Biochemist: An isoleucine on a target helix catches my eye, offering a binder a hydrophobic foothold. The target is excisionase from Photobacterium, and the binder is a nanobody, numbered sequentially rather than by an antibody scheme.

The target sequence is: MMNIYQVEPNKWVSNVLIEAITGLTERRIKEYRMYAWQEGIHFKHASPKGTNGTTAKLMYNRIEIDRFFDNNKRVS

The starting nanobody is: QLQLVESGGGLVQAGGSMRLSCAASGSISNSVMGWHRQAPGKQRELVAAIYGENPSYDDSVKGRFTISRDNTKNTVYLQMNSLKVEDTAVYYCARFNLYTGEWDYWGQGTQVTVSS

Modelled complex:
Amino acid sequence: MMNIYQVEPNKWVSNVLIEAITGLTERRIKEYRMYAWQEGIHFKHASPKGTNGTTAKLMYNRIEIDRFFDNNKRVS
Amino acid sequence: QLQLVESGGGLVQAGGSMRLSCAASGSISNSVMGWHRQAPGKQRELVAAIYGENPSYDDSVKGRFTISRDNTKNTVYLQMNSLKVEDTAVYYCARFNLYTGEWDYWGQGTQVTVSS
Repeated sequence: MMNIYQVEPNKWVSNVLIEAITGLTERRIKEYRMYAWQEGIHFKHASPKGTNGTTAKLMYNRIEIDRFFDNNKRVS
Repeated sequence: QLQLVESGGGLVQAGGSMRLSCAASGSISNSVMGWHRQAPGKQRELVAAIYGENPSYDDSVKGRFTISRDNTKNTVYLQMNSLKVEDTAVYYCARFNLYTGEWDYWGQGTQVTVSS
């Protein structure tokens, strides 16, 4: 039987949506990418040719980012 | 069921300004609302979103576009300044459903054409 928690485990969205939902600025998100979040888990580069400095688009896993902030908070 | 109706589009000269409106048939005060655009032959892209008092923008429109809302009128606005020819597109208002992770209600769109 399908578990409803597993129906949508990975939801990759652009920075525009993540900034609106979280209220974080672009610079604050960059800080999380550099110091707290993990590539492949919380974010990824959507570049088919690798990361040689071309305009690869950053995508964010909404579910893992929500989990990250829930794990770092007390019960609200 | 929520209905969204865009208005305010039209023809404008490059460097000009235009304000789009999105009237909702019900309350949007606790909704994630967004403006998408689609130019001919291109994929649709989210250019601005707002949740509560938190607006956000795609890099291509930052500093030029402002999203806002009036909860008493159930209306979302997109103020577009310093318009460029590449801003030419059909602009769609949409609501993002936080539970399903999808944009579940869309307007029919309003055409914005920027001439040089």

Structural biologist: That is Ile21, which forms a nonpolar patch with target Val16, Leu17 and Ala20. The nanobody covers it with framework Leu46, CDR2 residues Tyr51 and Ser56, and CDR3 residues Phe96, Leu98 and Trp103. Every structure and binding outcome here is computed, not measured.

Biochemist: Should I worry about binding if the nanobody takes Val32 to Ile, Leu98 to Tyr and Tyr99 to Arg?

Structural biologist: No, predicted binding improves, making this the running best. In CDR1, the longer Ile32 rests against target Ile21, which valine only grazed. Tyr98 keeps leucine's contact with Ile21 and adds a hydrogen bond to target Asp66. Position 99 has no steady contact either way. All three edits carry forward, with the credit unassigned.

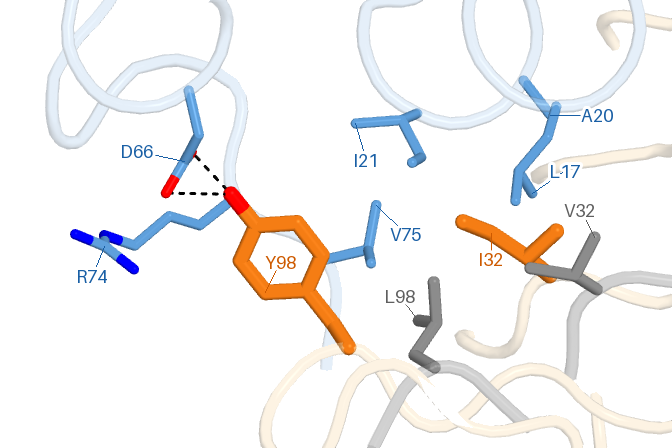
Leu98 to Tyr and Val32 to Ile near target Ile21 and Asp66, with old side chains gray, new ones orange and target residues blue. Here and below, any dashes link polar atoms that lie close in one sampled model; only those that persist from model to model count as bonds in the text.

Biochemist: Does Ser56 to Val make it a weaker binder?

Structural biologist: Yes, far weaker in the prediction. Serine hydrogen-bonds to the backbone of target Val16. Valine cannot, though it adds contact with target Ala20, and a salt bridge from binder Asp58 to target Lys57 also disappears. A branched side chain may fit poorly so close to the helix.

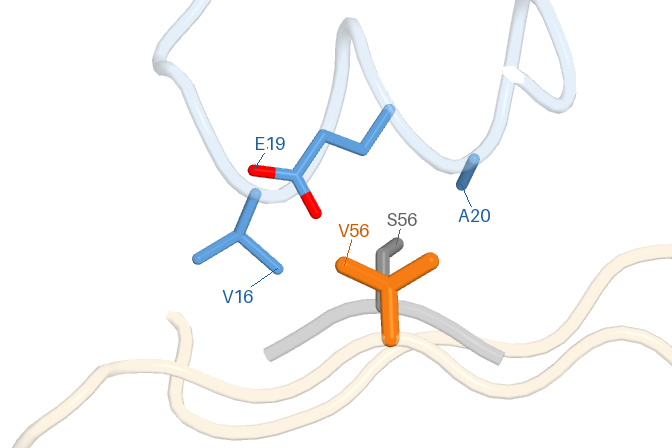
Ser56 to Val beside target Val16, Glu19 and Ala20.

Biochemist: Tell me whether binding rises after Tyr57 to Asp, Tyr98 to Val and Gly101 to Tyr.

Structural biologist: No, it is predicted to fall sharply, and no reliable bound arrangement emerges. Valine cannot make Tyr98's hydrogen bond to target Asp66, while Tyr57 in CDR2 and Gly101 in CDR3 only skimmed the target beforehand. I cannot single out a cause.

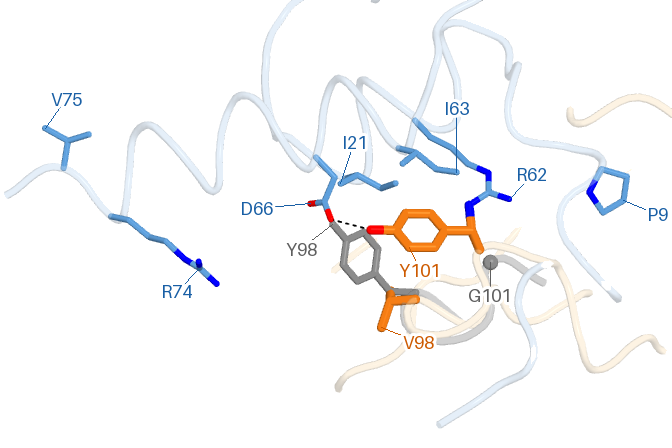
Gly101 to Tyr and Tyr98 to Val near target Pro9, Ile21, Arg62 and Asp66.

Biochemist: What is the net effect of returning Ile32 to Val?

Structural biologist: Essentially none is predicted, although the packing against target Ile21 fades to a light touch. That suggests the earlier gain owes more to the edits at 98 and 99. The running best keeps Ile32.

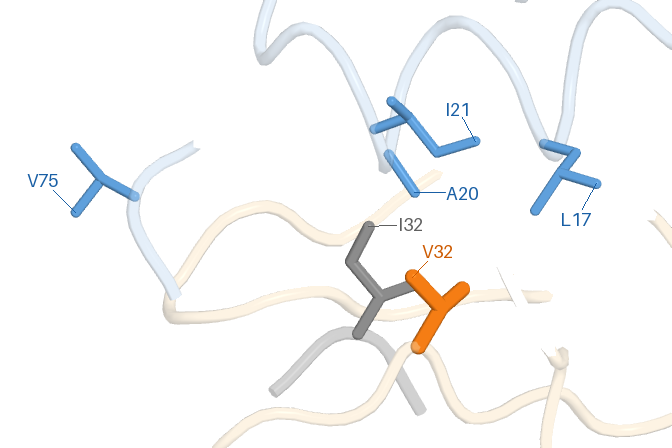
Ile32 to Val near target Leu17, Ala20 and Ile21.

Biochemist: How is binding affected by Ser56 to Gly?

Structural biologist: Positively, by prediction, and this variant becomes the running best. Glycine gives up serine's hydrogen bond and hardly meets the helix. However, target Glu19 gains a backbone hydrogen bond with binder Tyr57 and a salt bridge with framework Lys62. I infer that removing the side chain lets its neighbours settle against the target.

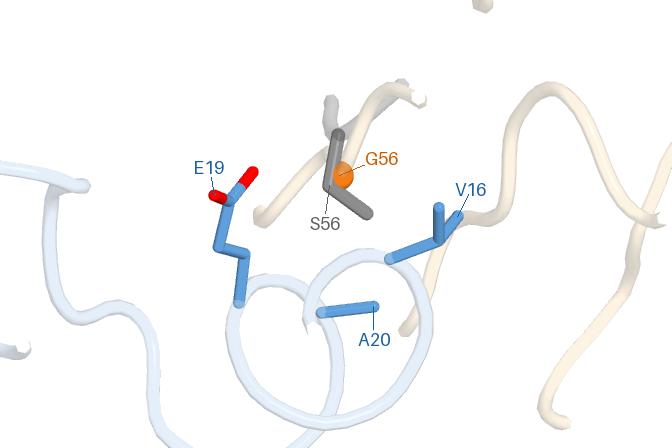
Ser56 to Gly beside target Val16, Glu19 and Ala20.

Biochemist: Is Glu102 to Met any cause for concern?

Structural biologist: No, it seems to leave predicted binding alone. Either side chain at this CDR3 position just brushes target Asn10, so the charge appears to matter little. Glu102 stays.

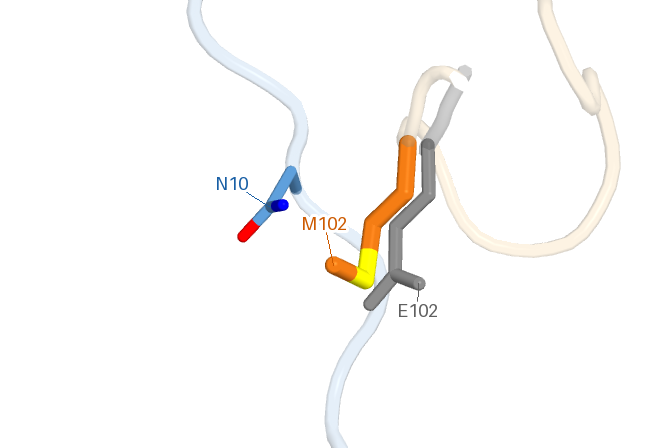
Glu102 to Met beside target Asn10.

Biochemist: I wonder whether Asn54 to Pro, Phe96 to Pro and Tyr98 to Phe weaken the binder.

Structural biologist: Yes, it is predicted to be much weaker, with no trustworthy placement on the target. In the running best, CDR2's Asn54 lies against target Ala20 and Gly23, and Phe96 against target Leu17 and Arg62. Prolines could distort both loops, and Phe98 lacks the hydroxyl for target Asp66. Any of these might contribute.

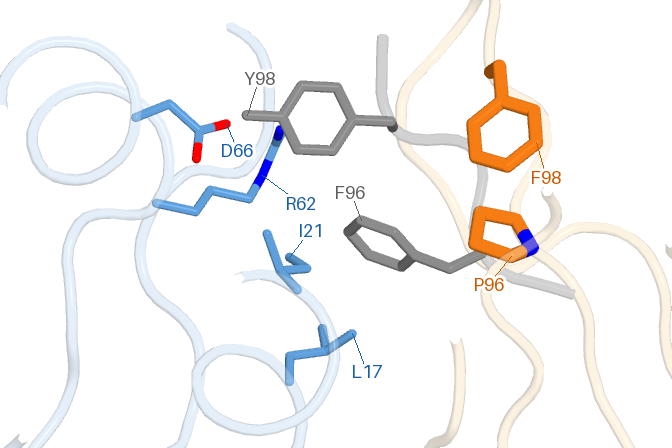
Tyr98 to Phe and Phe96 to Pro, laid onto the earlier design's pose, near target Leu17, Ile21, Arg62 and Asp66.

Biochemist: Does binding rise after Trp103 to Lys?

Structural biologist: No, computed binding falls steeply. Trp103 in CDR3 covers target Leu17, whereas the lysine variant finds no convincing way to dock. A flexible, charged chain is probably a poor substitute for a broad ring over leucine. Here the loss traces to a single edit.

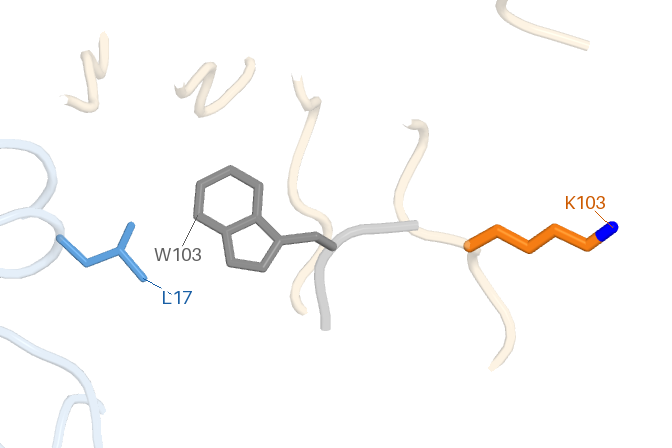
Trp103 to Lys, laid onto the earlier design's pose, beside target Leu17.

Biochemist: What is the net result of Gly56 to Leu?

Structural biologist: A large predicted loss, with no dependable complex. Glycine sits right by target Val16, Glu19 and Ala20, where leucine probably has no room. That agrees with valine faring worse than serine, and glycine better.

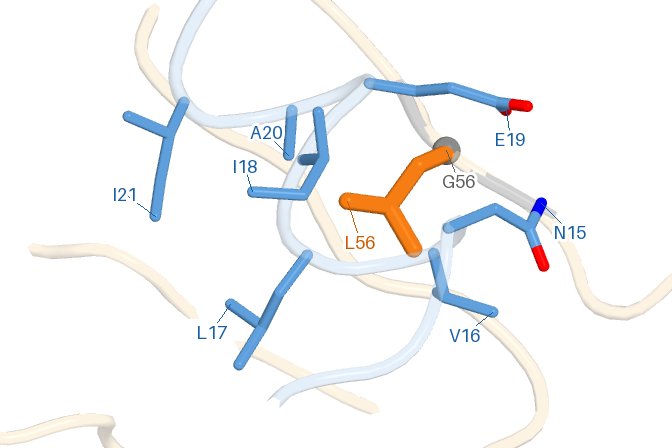
Gly56 to Leu, laid onto the earlier design's pose, along target residues Asn15 through Ile21.

Biochemist: How does binding respond to Gly56 to Ala, Tyr98 to Phe and Glu102 to Asp?

Structural biologist: Very negatively, in the model. Ala56 presses on the helix, Phe98 loses the bond to target Asp66, and Asp102 has no steady partner. Binder Tyr57 also loses its backbone hydrogen bonds to target Asn15 and Glu19, and new contacts from binder Ile32, Tyr51 and Asn54 do not compensate. Even a methyl at 56 may shift CDR2, though this variant does not isolate it.

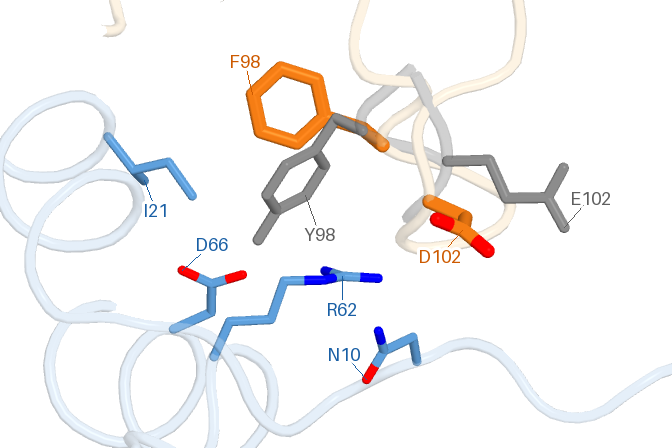
Tyr98 to Phe and Glu102 to Asp near target Asn10, Ile21, Arg62 and Asp66.

Biochemist: Should I be uneasy about Gly56 to Ala, Phe96 to Met and Tyr98 to Pro?

Structural biologist: Yes, binding is predicted to worsen greatly. Met96 keeps target Leu17 but loses Arg62, and Pro98 gives up target Ile21, Arg62 and Asp66. Ala56 again meets the helix, while binder Tyr51 and Asn54 leave target Ala20 and Tyr57 loses its bond to target Asn15. Both loops seem disturbed.

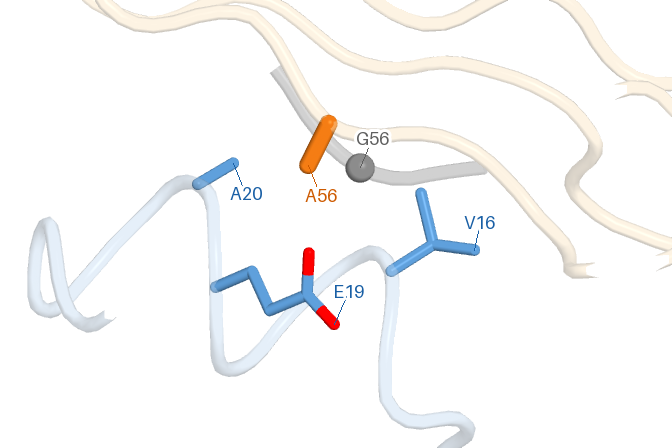
Gly56 to Ala beside target Val16, Glu19 and Ala20.

Biochemist: Would Tyr51 to Trp, Gly101 to Leu and Glu102 to Leu give a weaker binder?

Structural biologist: Yes, a far weaker one is expected. Position 51 trades target Ala20 for Ile21, Leu101 stays peripheral, and Leu102 settles against target Asn10. Meanwhile, binder Leu46 leaves target Leu17, and CDR3 loses its backbone hydrogen bonds from Tyr98 to target Arg62 and from Thr100 to target Asn10. The new side chains may push that loop out of register.

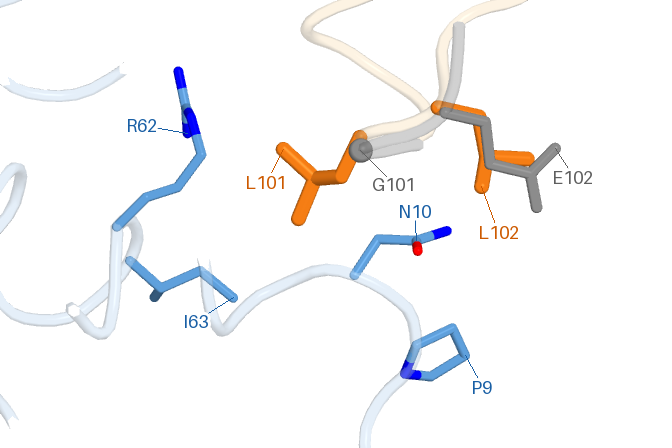
Gly101 to Leu and Glu102 to Leu near target Pro9, Asn10, Arg62 and Ile63.

Biochemist: Does binding go up with Ile32 to Met, Tyr57 to His and Thr100 to Val?

Structural biologist: No, the prediction drops a long way. Yet Met32 reaches target Leu17 as well as Ile21, and His57 and Val100 preserve their predecessors' backbone hydrogen bonds. The contacts do not explain this loss.

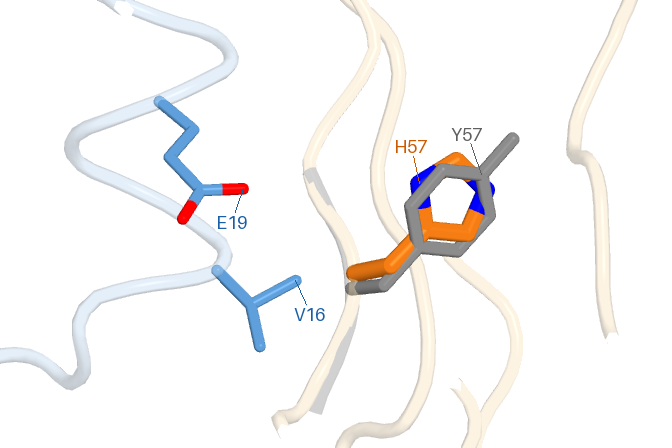
Tyr57 to His near target Val16 and Glu19.

Biochemist: On balance, what does Tyr98 to Asp do?

Structural biologist: Predicted binding stays about level. Aspartate keeps the backbone hydrogen bond to target Arg62 but loses Ile21 and Asp66, and binder Leu46 slips off target Leu17. So the tyrosine's ring and hydroxyl are not indispensable. Perhaps a negative charge near Arg62 offsets their loss. The running best retains Tyr98.

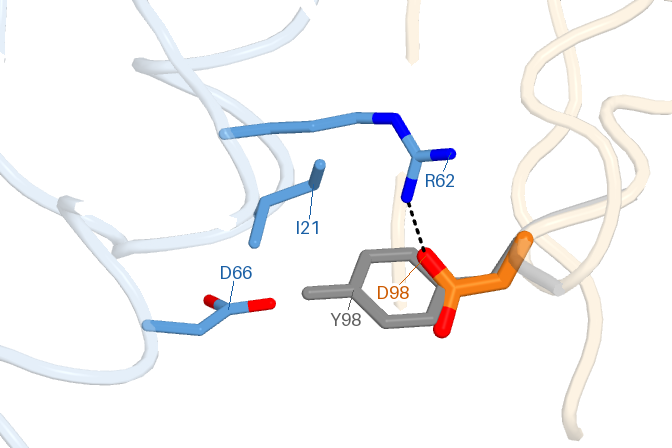
Tyr98 to Asp near target Ile21, Arg62 and Asp66.

Biochemist: How do Ala49 to Ser, Tyr51 to Phe and Thr100 to Asn affect binding?

Structural biologist: The predicted effect is strongly negative, and the binder's position becomes uncertain. Beforehand, CDR2's Ala49 borders the nonpolar patch, Tyr51 rests on target Ala20, and Thr100 pairs backbone to backbone with target Asn10. The edits look mild, and those contacts do not reveal which matters.

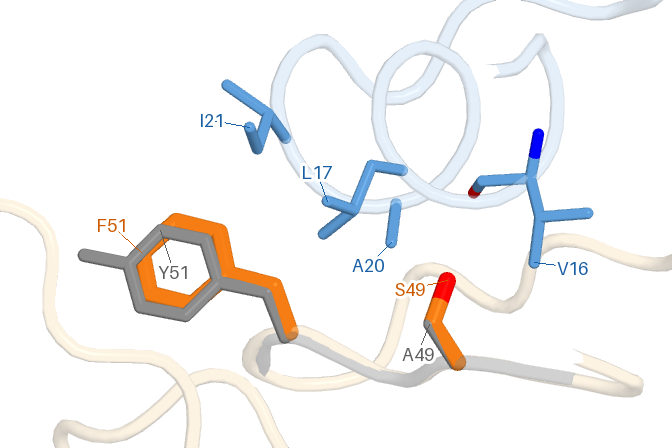
Tyr51 to Phe and Ala49 to Ser, laid onto the earlier design's pose, near target Val16, Leu17, Ala20 and Ile21.

Biochemist: Need I worry about Ile32 to Trp, Gly56 to Asp and Trp103 to Phe?

Structural biologist: Yes, modelled binding is far worse, without a credible docked structure. The variant adds bulk by target Ile21, puts a charged side chain near target Glu19, and shrinks the ring over target Leu17. Each is a plausible cost, but they cannot be separated here.

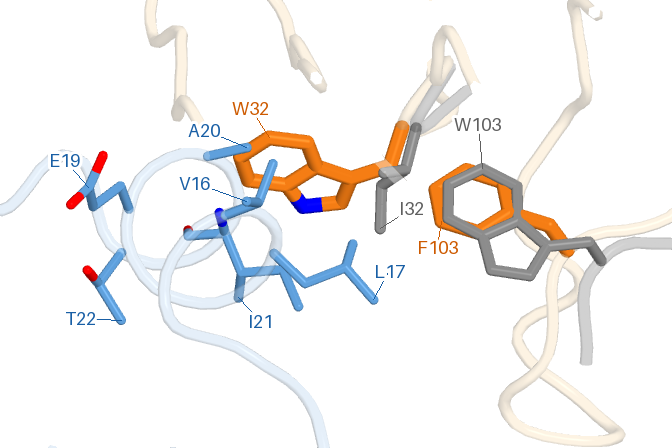
Ile32 to Trp and Trp103 to Phe, laid onto the earlier design's pose, near target Val16, Leu17, Ala20 and Ile21.

Biochemist: Is the binder weaker with Pro55 to Ala?

Structural biologist: Not weaker, just about equivalent in the prediction. Either residue at this CDR2 position only grazes target Glu19 and Ala20, so the proline ring seems dispensable, although binder Leu46 loses contact with target Leu17. Pro55 stays.

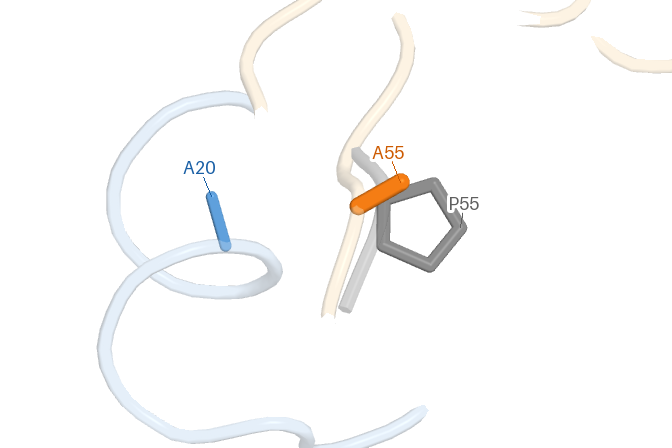
Pro55 to Ala beside target Ala20.

Biochemist: Which design is best overall?

Structural biologist: The one carrying Val32 to Ile, Ser56 to Gly, Leu98 to Tyr and Tyr99 to Arg. It is predicted to bind far better than the start, with moderate confidence in its interface.

Its sequence is: QLQLVESGGGLVQAGGSMRLSCAASGSISNSIMGWHRQAPGKQRELVAAIYGENPGYDDSVKGRFTISRDNTKNTVYLQMNSLKVEDTAVYYCARFNYRTGEWDYWGQGTQVTVSS

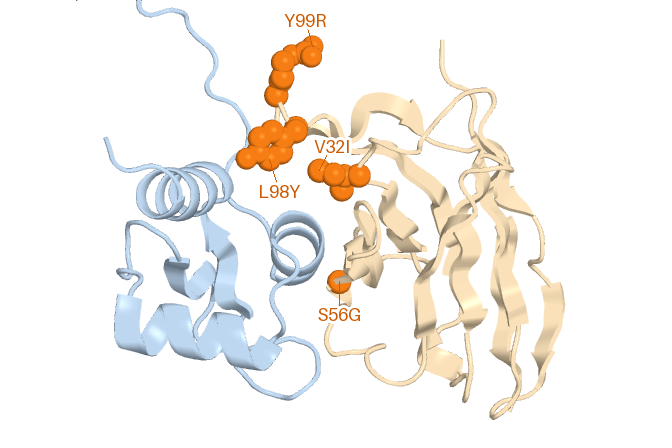
The whole final complex, with the target pale blue, the binder pale orange and side chains that differ from the start as orange spheres.

Biochemist: So what does this target want from a binder?

Structural biologist: The predictions favor a hydrophobic cover over its helix: binder Leu46, Phe96 and Trp103 on target Leu17, Tyr51 and Asn54 on target Ala20, and Ile32 and Tyr98 on target Ile21. The clearest single-edit preferences are tryptophan over lysine at 103, and glycine at 56, which seems to let binder Tyr57 and Lys62 reach target Glu19.

Around that patch, they favor keeping the backbone hydrogen bonds at binder positions 57, 98 and 100. Position 98 accepts tyrosine or aspartate, 32 accepts isoleucine or valine, and the peripheral positions 55 and 102 tolerate alanine and methionine respectively. They argue against bulk at 56 and, less certainly because those edits come in groups, against prolines at 96 or 98 and large side chains at 101.